# Mutating a helical minibinder against a DUF4303 protein

The starting design was a 63-residue minibinder that laid two helices across a loop-rich surface of its target, a DUF4303 domain-containing protein from Bacillota. Nothing was measured in the laboratory: all structures and effects on binding were computed.

Target sequence: MIDMERYLYERVKPIIEGWKEEGIYAISFFIETNLVEDNIPVFIVSYNTEADCEEEDELISYRERRWNYASWRQEETPVISDEESTQFLLDWFSEKGIKNVGVEEGEQYDEEFRYIGKGPNGLYELLEVITTVAKRLHAEEVIKNKFGKEIPIIVHDLEYPWYMIEATEKANPPGLVDEFIEAVENGFED

Starting binder sequence: DFEKRIKQLYIEFMKAIRKLRKMFKDLGVLSYKEFKELKQEIKEEFREELEEVMEEFEEKKKR

A model of the two together, with the target as the first chain:
């Protein structure tokens, strides 16, 4: 039996503990299916600092600079990306009996044109594990010990669909991600 | 620089997807089939551009 939670936790924890920058206020758990052919998820960990979002940029608002990953520093550390880690993920999908990995099946929009899809097959199941890893990092005080306080772990892609907001809410102590969620709901305006 | 180029690609992708969703959801000028096809094209272009940037970065690291 493949223990994906342990695999990810053991890879993510030392990345976070090794960060040297001051003013880190948020952590990115970036899970994206559009980075490679066949829509196999890539999982990348990164962060942003107060200095990064205080730096003015053209017409991008402070709220967007602070909460939109596309505006953050792009100093990324891959966790699932190379051949070995990708194969480990594929083996895990196979063990879970997930078929047609990378294919988005079923109805993606309801009668009111609201997105109700769960992404390509395999993604939602992986997000449940990644959420558990983030919860564990908070519960075992890895975050608190490293930063002196709890800081948000944003679980996301580049589209911020409902299931990524759900994952972010579940991954963090209550209230910790409220500013991020509000920013997404307002389309990063203001 | 590599970081700035990656940031630009992410922003362009987000803008393209937002525009497409607005055309489908708010303006009603696309069928569901058209929306899905155009979304796939945007994803493919993004992947191709990202691969080009990654290749250029790897070549520069070789000196």
């Amino acid at each position: 039996m493949i223990d994906m939670e342990r695999y990810l936790y053991e890879r993510v924890k030392p990345i976070i503990e090794g960060w040297k920058e001051e003013g880190i206020y948020a952590i990115s758990f970036f899970i994206e299916t559009n980075l490679v052919e066949d829509n196999i998820p890539v999982f990348i960990v990164s962060y942003n600092t107060e200095a990064d979002c205080e730096e003015e940029d053209e017409l991008i608002s402070y709220r967007e600079r602070r909460w939109n990953y596309a505006s953050w520093r792009q100093e990324e550390t891959p966790v699932i990306s190379d051949e070995e880690s990708t194969q480990f993920l594929l083996d895990w999908f196979s063990e879970k009996g997930i078929k047609n990995v990378g294919v988005e099946e079923g109805e993606q929009y309801d009668e009111e044109f609201r997105y109700i899809g769960k992404g390509p097959n395999g993604l939602y199941e992986l997000l449940e594990v990644i959420t558990t890893v983030a919860k564990r990092l908070h519960a075992e005080e890895v975050i608190k010990n490293k930063f002196g306080k709890e800081i948000p772990i944003i679980v996301h892609d580049l589209e911020y669909p409902w299931y990524m907001i759900e994952a972010t809410e579940k991954a963090n102590p209550p209230g910790l991600v409220d500013e991020f969620i509000e920013a997404v709901e307002n389309g990063f305006e203001d | 620089d590599f970081e700035k180029r990656i940031k630009q690609l992410y922003i362009e992708f987000m803008k393209a997807i937002r525009k497409l969703r607005k055309m489908f959801k708010d303006l009603g000028v696309l069928s569901y089939k058209e929306f899905k096809e155009l979304k796939q094209e945007i994803k493919e272009e993004f992947r191709e551009e990202l691969e080009e940037v990654m290749e250029e970065f790897e070549e520069k690291k070789k000196r």

On the binder's first helix, Tyr10 lay among target Phe30, Tyr69, Ala70, Gln74 and Leu158 and hydrogen-bonded to target Glu76. Binder Phe13 and Met14 also met target Leu158, while binder Arg21 and Lys39 formed salt bridges with target Glu159. Near the turn between the helices, binder Phe24, Lys25, Tyr32 and Phe35 covered a patch formed by target Tyr109 and Phe113. The second helix then ran alongside the target loop from Asn34 to Glu37.

Each design was made from, and compared with, the best one so far, called the baseline. Residues below are the binder's unless labelled as the target's.

## Design 1: Glu3→Arg, Ile11→Leu and Met54→Lys

With Glu3→Arg, Ile11→Leu and Met54→Lys, the binder was expected to bind far more tightly. Glu3 had hydrogen-bonded to the backbone of target Gln74. Arg3 still rested on that residue and formed a salt bridge with target Glu75, although it also approached the positive target Arg73. Leu11 met target Ala70 as isoleucine had, and position 54 made no lasting contact in either form. Elsewhere, Lys43 and Arg47 gained hydrogen bonds to target Asn34, while Tyr32 lost its bond to target Gln108.

The salt bridge was a plausible contributor, but its effect was not isolated. All three mutations entered the baseline.

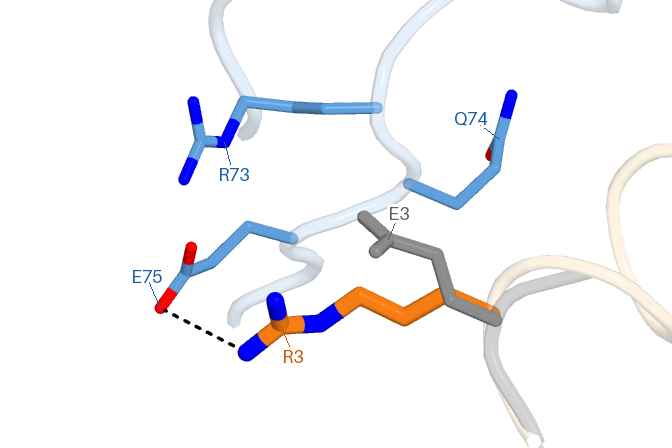
Glu3→Arg beside target Arg73, Gln74 and Glu75, with the old side chain gray, the new one orange and target residues blue. These views use one predicted model apiece and draw its polar contacts as dashes; some don't hold up in repeat predictions, and the text doesn't count them.

## Design 2: Lys39→Asn and Phe46→Met

Predicted binding after Lys39→Asn and Phe46→Met was far worse than that of the baseline. Lys39 had paired with target Glu159, and Phe46 had rested against target Leu35 and Leu158. The variant could not be placed reliably, so its contacts were unknown. Neutral asparagine cannot form a salt bridge, however, and flexible methionine may have replaced the broad ring poorly. Neither mutation was kept.

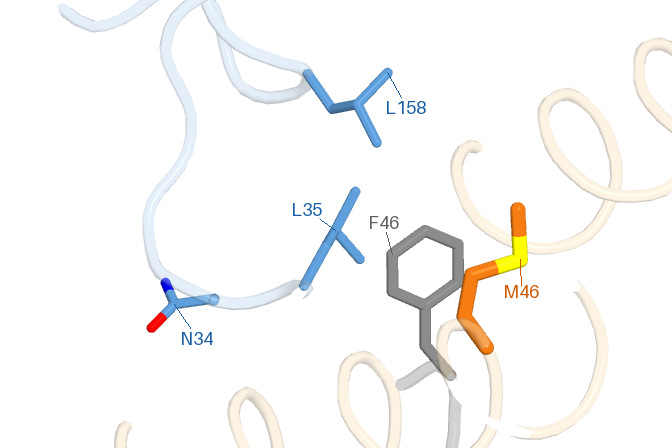
Phe46→Met with target Asn34, Leu35 and Leu158.

## Design 3: Ile6→Leu and Lys7→Trp

The Ile6→Leu and Lys7→Trp mutations sharply reduced predicted affinity. Ile6 had touched target Gln74, and Lys7 target Ser71, but no dependable arrangement emerged for their replacements. Tryptophan may have been too bulky here, or leucine's different branching may have fitted less well. The baseline stood.

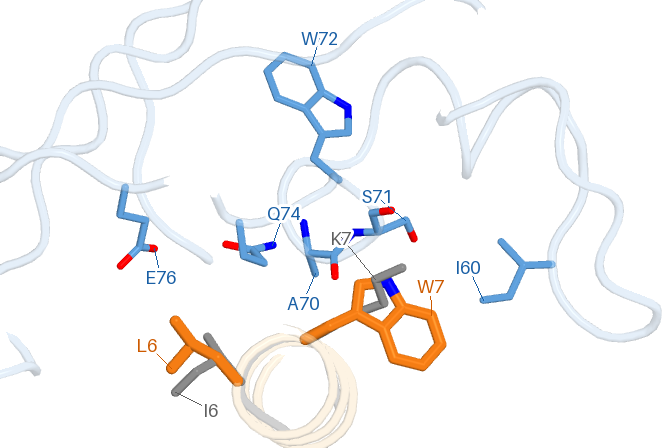
Lys7→Trp and Ile6→Leu near target Ser71, Trp72 and Gln74.

## Design 4: Lys25→Leu and Arg47→Gln

In the Lys25→Leu, Arg47→Gln variant, modelled recognition of the target was much poorer. Leu25 kept the contact with target Phe113 and added target Tyr109. Gln47 preserved hydrogen bonds to the backbone of target Asn34 and Val36, but lost arginine's additional bond to target Asn34 and its packing along target Leu35, Val36 and Glu37. Lys43 also lost its bond to the backbone of target Asn34. A weaker hold on this loop may have outweighed the added nonpolar contact, and both mutations were dropped.

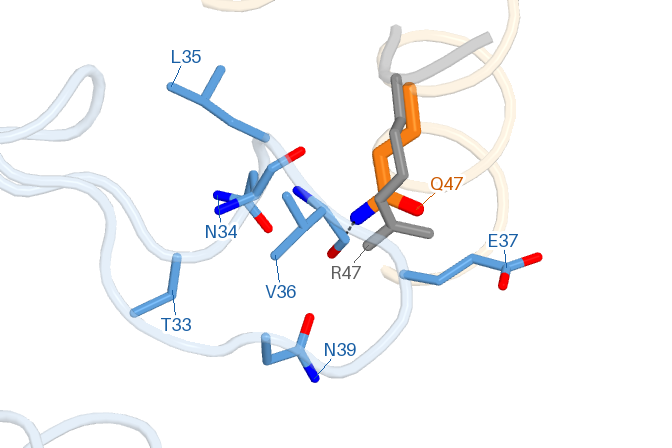
Arg47→Gln with target Asn34, Leu35, Val36 and Glu37.

## Design 5: Ile6→Tyr and Lys22→Glu

The binder was altered by Ile6→Tyr and Lys22→Glu, and its predicted grip loosened greatly. Ile6 had leaned on target Gln74, whereas Lys22 had no regular partner. The variant's position was uncertain. Crowding by tyrosine was one possible cause, and added negative charge near an acidic site another. Neither change was retained.

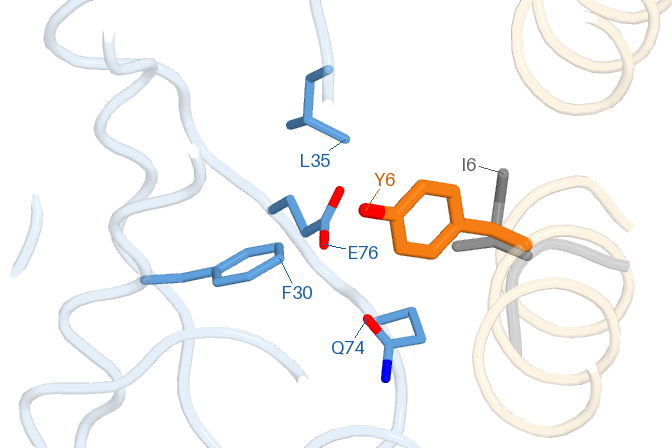
Ile6→Tyr, laid onto the earlier design's pose, with target Phe30, Leu35, Gln74 and Glu76.

## Design 6: Arg3→Thr, Ile17→Tyr and Arg18→Lys

Together, Arg3→Thr, Ile17→Tyr and Arg18→Lys were computed to be strongly unfavorable. Ile17 and Arg18 had only grazed target Glu159 and Gly187, respectively, while Arg3 had paired with target Glu75. Threonine could not supply that charge, but without a trustworthy complex the loss could not be assigned to one position. The baseline was unchanged.

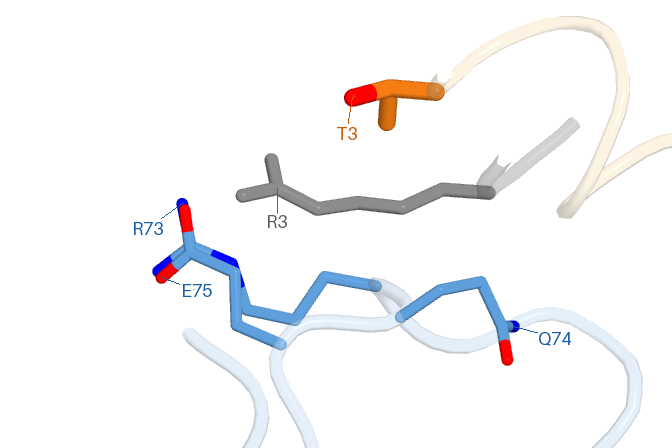
Arg3→Thr near target Arg73, Gln74 and Glu75.

## Design 7: Leu11→Phe, Arg18→Tyr and Lys22→Pro

With Leu11→Phe, Arg18→Tyr and Lys22→Pro, the binder was expected to bind far less tightly. Leu11 had sat against target Ala70, and the other two positions had contributed little direct contact. No clear binding mode emerged. Proline lacks the backbone amide hydrogen that helices use, so it may have disrupted the first helix even without touching the target; the new rings may also have fitted badly. All three were discarded.

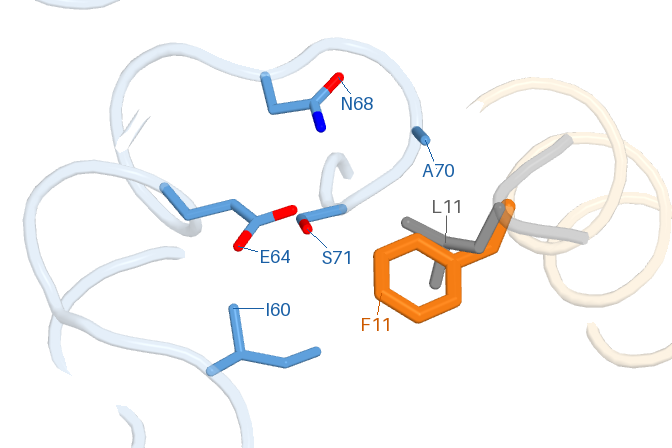
Leu11→Phe with target Asn68, Ala70 and Ser71.

## Design 8: Lys25→Ser and Phe35→Gln

Computed binding after Lys25→Ser and Phe35→Gln was much worse than that of the baseline. Lys25 had lain against target Phe113, and Phe35 against target Tyr109. The new contacts could not be established, but both replacements offered less hydrocarbon surface, which probably suited these aromatic rings poorly. Neither was carried forward.

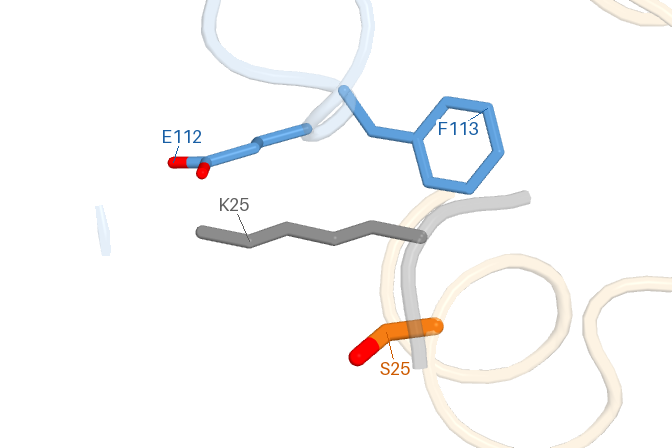
Lys25→Ser, superimposed on the earlier design's pose, with target Glu112 and Phe113.

## Design 9: Lys7→Gln and Tyr32→Lys

The Lys7→Gln and Tyr32→Lys mutations enhanced predicted affinity. Lys7 had simply rested on target Ser71; Gln7 kept that contact and hydrogen-bonded to the backbone of target Ser71 and Trp72. An amide can both donate and accept hydrogen bonds, which suits exposed backbone. Lys32 preserved tyrosine's packing against target Tyr109 while adding a bond to that residue's backbone and a salt bridge with target Glu107.

Each mutation thus added polar interactions without sacrificing packing, and either could have helped. Both joined the baseline.

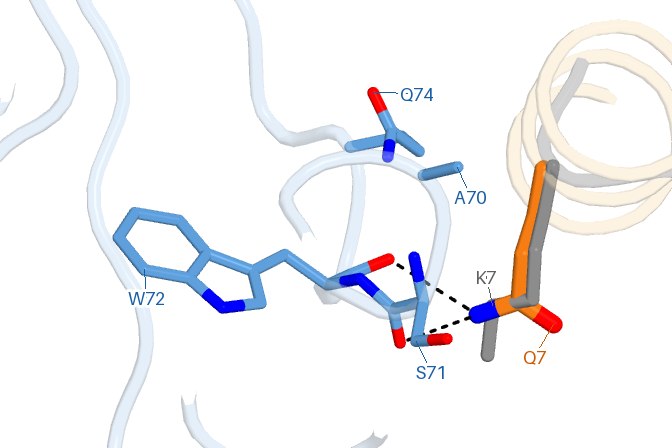
Lys7→Gln beside target Ala70, Ser71, Trp72 and Gln74.

## Design 10: Phe13→Thr and Lys36→Leu

In the Phe13→Thr, Lys36→Leu variant, predicted recognition was far poorer. Phe13 had covered target Leu158, whereas Lys36 had merely brushed target Gln108. The variant could not be positioned with confidence. Threonine is smaller than phenylalanine and less suited to helices, which offered a possible explanation, though Leu36 could have contributed. Both were rejected.

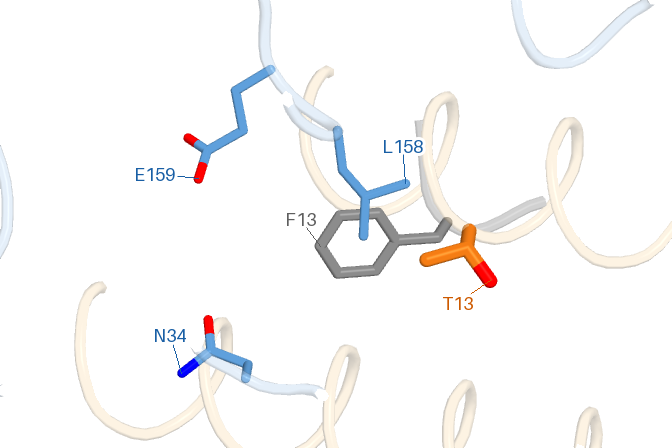
Phe13→Thr with target Asn34, Leu158 and Glu159.

## Design 11: Phe13→Ala, Met14→Leu and Arg18→Tyr

The binder received Phe13→Ala, Met14→Leu and Arg18→Tyr, and its modelled grip became much looser. In the baseline, Phe13 had met target Leu158, Met14 had spanned target Asn68, Ala70, Leu158 and Tyr160, and Arg18 had lain on target Phe188. No reliable complex resulted, and the baseline stayed. Removing the Phe13 ring again accompanied a large loss, although again alongside other changes.

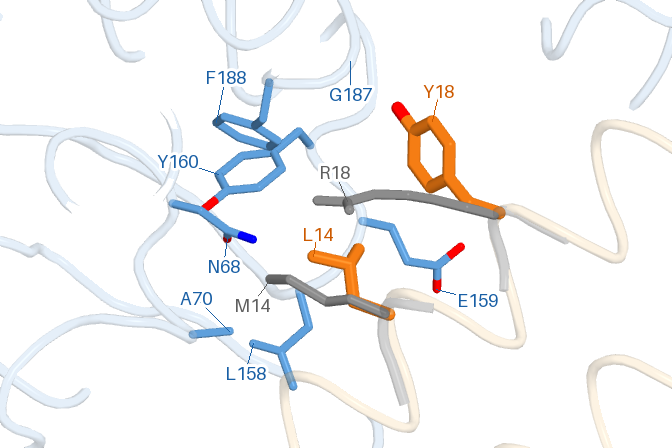
Met14→Leu and Arg18→Tyr, laid onto the earlier design's pose, with target Asn68, Leu158, Tyr160 and Phe188.

## Design 12: Tyr10→Ser and Lys39→Glu

The pairing of Tyr10→Ser with Lys39→Glu was predicted to be highly unfavorable. Its bound geometry remained unresolved. Serine was probably too short to replace tyrosine's broad packing or reach target Glu76, and Glu39 put a negative charge where lysine had paired with target Glu159. Either might have sufficed, and neither was kept.

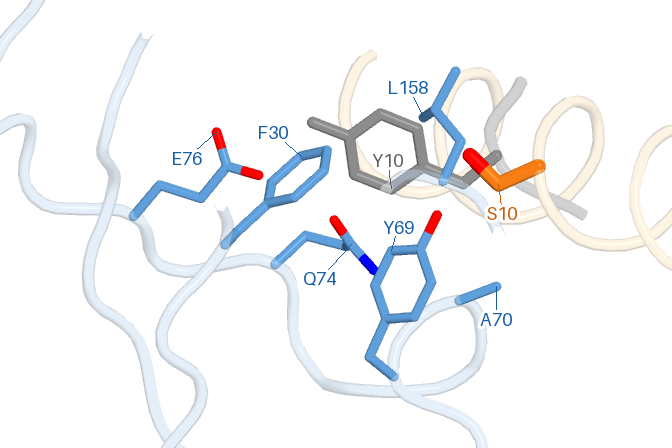
Tyr10→Ser among target Phe30, Tyr69, Ala70, Gln74, Glu76 and Leu158.

## Design 13: Gln7→Glu, Arg18→Ser and Lys36→Glu

With Gln7→Glu, Arg18→Ser and Lys36→Glu, much weaker binding was expected. The original residues had bonded to the backbone of target Ser71 and Trp72, touched target Phe188 and skimmed target Gln108, respectively. No convincing placement was found for the variant. Every mutation made the binder more negative, so repulsion from the glutamate-rich site was a reasonable inference. The baseline was retained.

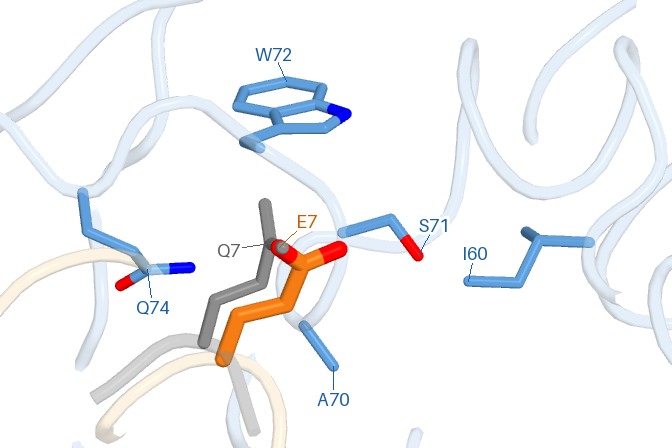
Gln7→Glu near target Ser71, Trp72 and Gln74.

## Design 14: Tyr10→Arg and Met14→Gln

Predicted binding after Tyr10→Arg and Met14→Gln was better than that of the baseline. Arg10 kept tyrosine's contacts with target Phe30, Ala70 and Leu158, though not target Tyr69. It hydrogen-bonded to target Gln74 and replaced the hydrogen bond to target Glu76 with a salt bridge. Arginine's hydrocarbon stem and charged tip appeared to suit a nonpolar surface bordered by an acid.

Gln14 traded methionine's packing for hydrogen bonds to target Asn68 and the backbone of target Leu158. Meanwhile, Leu11 gained contact with target Ser71, and Arg47 lost a bond to target Asn34 and its packing against target Val36 and Glu37. Both mutations entered the baseline, their separate contributions unknown.

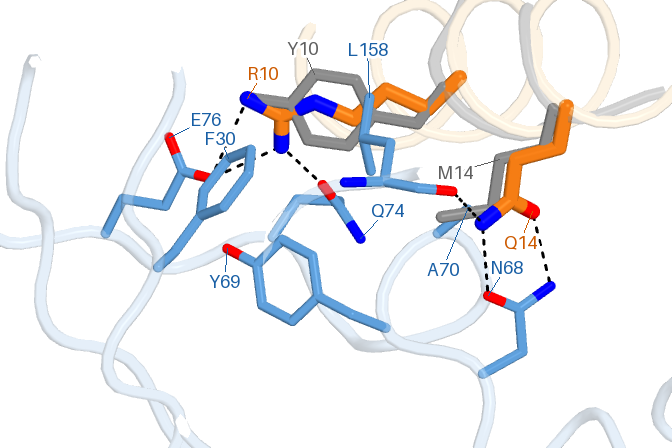
Tyr10→Arg and Met14→Gln with target Phe30, Asn68, Gln74, Glu76 and Leu158.

## Design 15: Arg10→Ser and Gln14→Met

The Arg10→Ser and Gln14→Met mutations greatly reduced computed affinity. Ser10 reached only target Ala70, losing the salt bridge and arginine's other contacts. Met14 gave up glutamine's hydrogen bonds to lie against target Asn68, Leu158 and Tyr160. New contacts from Arg18, Arg21 and Lys43 did not compensate. Because methionine had served in earlier baselines, the small serine was the likelier main cause. Neither was adopted.

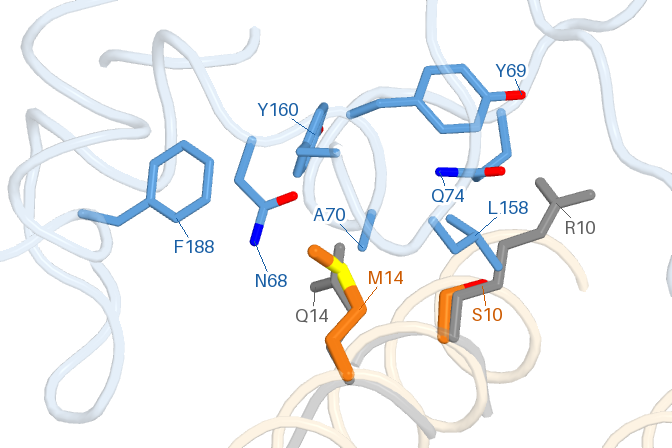
Gln14→Met and Arg10→Ser with target Asn68, Ala70, Leu158 and Tyr160.

## Design 16: Arg3→Glu and Phe35→Asn

In the Arg3→Glu, Phe35→Asn variant, recognition was predicted to be far poorer. Glu3 still touched target Gln74 but faced target Glu75 with a like charge where the salt bridge had been. Asn35 hydrogen-bonded to target Tyr109 instead of packing against it, and Arg10 exchanged contact with target Leu158 for target Tyr69. Repulsion and lost aromatic packing could both have mattered. The baseline stood.

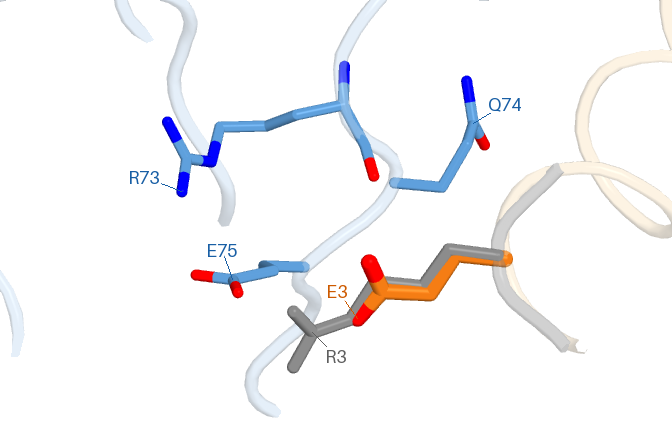
Arg3→Glu beside target Arg73, Gln74 and Glu75.

## Design 17: Lys32→Gln, Lys43→Arg and Phe46→Tyr

The binder was altered by Lys32→Gln, Lys43→Arg and Phe46→Tyr, and its predicted grip stayed about the same. Gln32 remained against target Tyr109 but lost the backbone bond there and the salt bridge to target Glu107. Arg43 added a hydrogen bond to target Asn34. Tyr46 kept contact with target Leu158, gained target Asn34 and Leu35, and hydrogen-bonded to target Glu32. Gains and losses may have cancelled, and the baseline was not replaced.

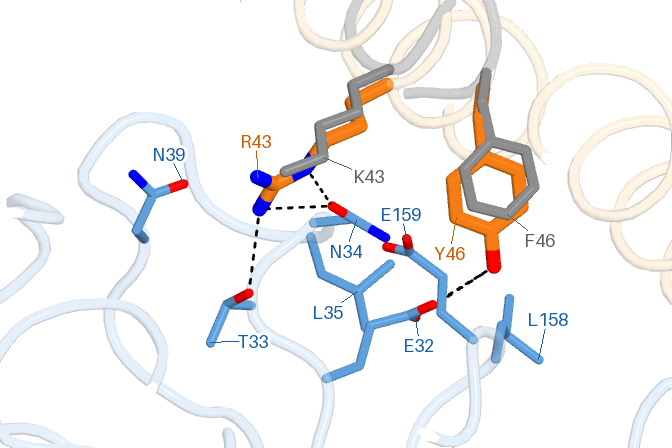
Phe46→Tyr and Lys43→Arg with target Glu32, Asn34, Leu35 and Leu158.

## The final design and the target's preferences

Design 14 was the best overall, with a confidently modelled interface and far better predicted binding than the start. It carried Glu3→Arg, Lys7→Gln, Tyr10→Arg, Ile11→Leu, Met14→Gln, Tyr32→Lys and Met54→Lys.

Final binder sequence: DFRKRIQQLRLEFQKAIRKLRKMFKDLGVLSKKEFKELKQEIKEEFREELEEVKEEFEEKKKR

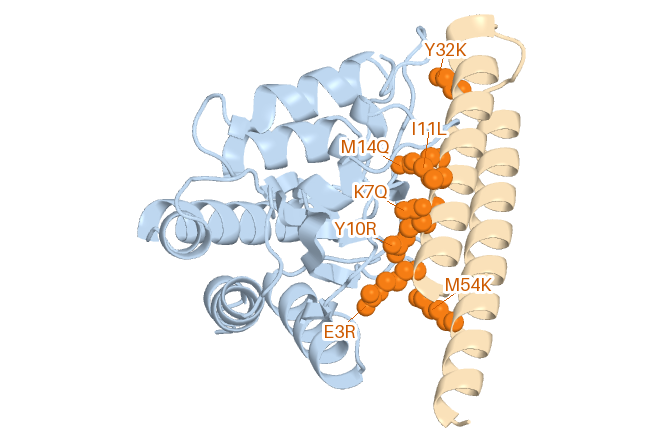
The final complex, with the target pale blue, the binder pale orange and side chains that differ from the start as orange spheres.

Since mutations always came in groups, preferences at single positions remained inferences. The predictions favored long, positive side chains facing the target's glutamates: Arg3 at target Glu75, Arg10 at target Glu76, Lys32 at target Glu107, and Arg21 and Lys39 at target Glu159. They favored glutamines at positions 7 and 14, within hydrogen-bonding reach of target backbone. They also favored keeping aromatic rings at positions 13 and 46 against target Leu158 and at position 35 against target Tyr109, alongside the unchanged Phe24.

The changes to avoid, by these predictions, were added negative charge, small side chains at positions 10 and 13, polar replacements for Phe35, large rings at positions 6, 7 and 11, and proline within the first helix.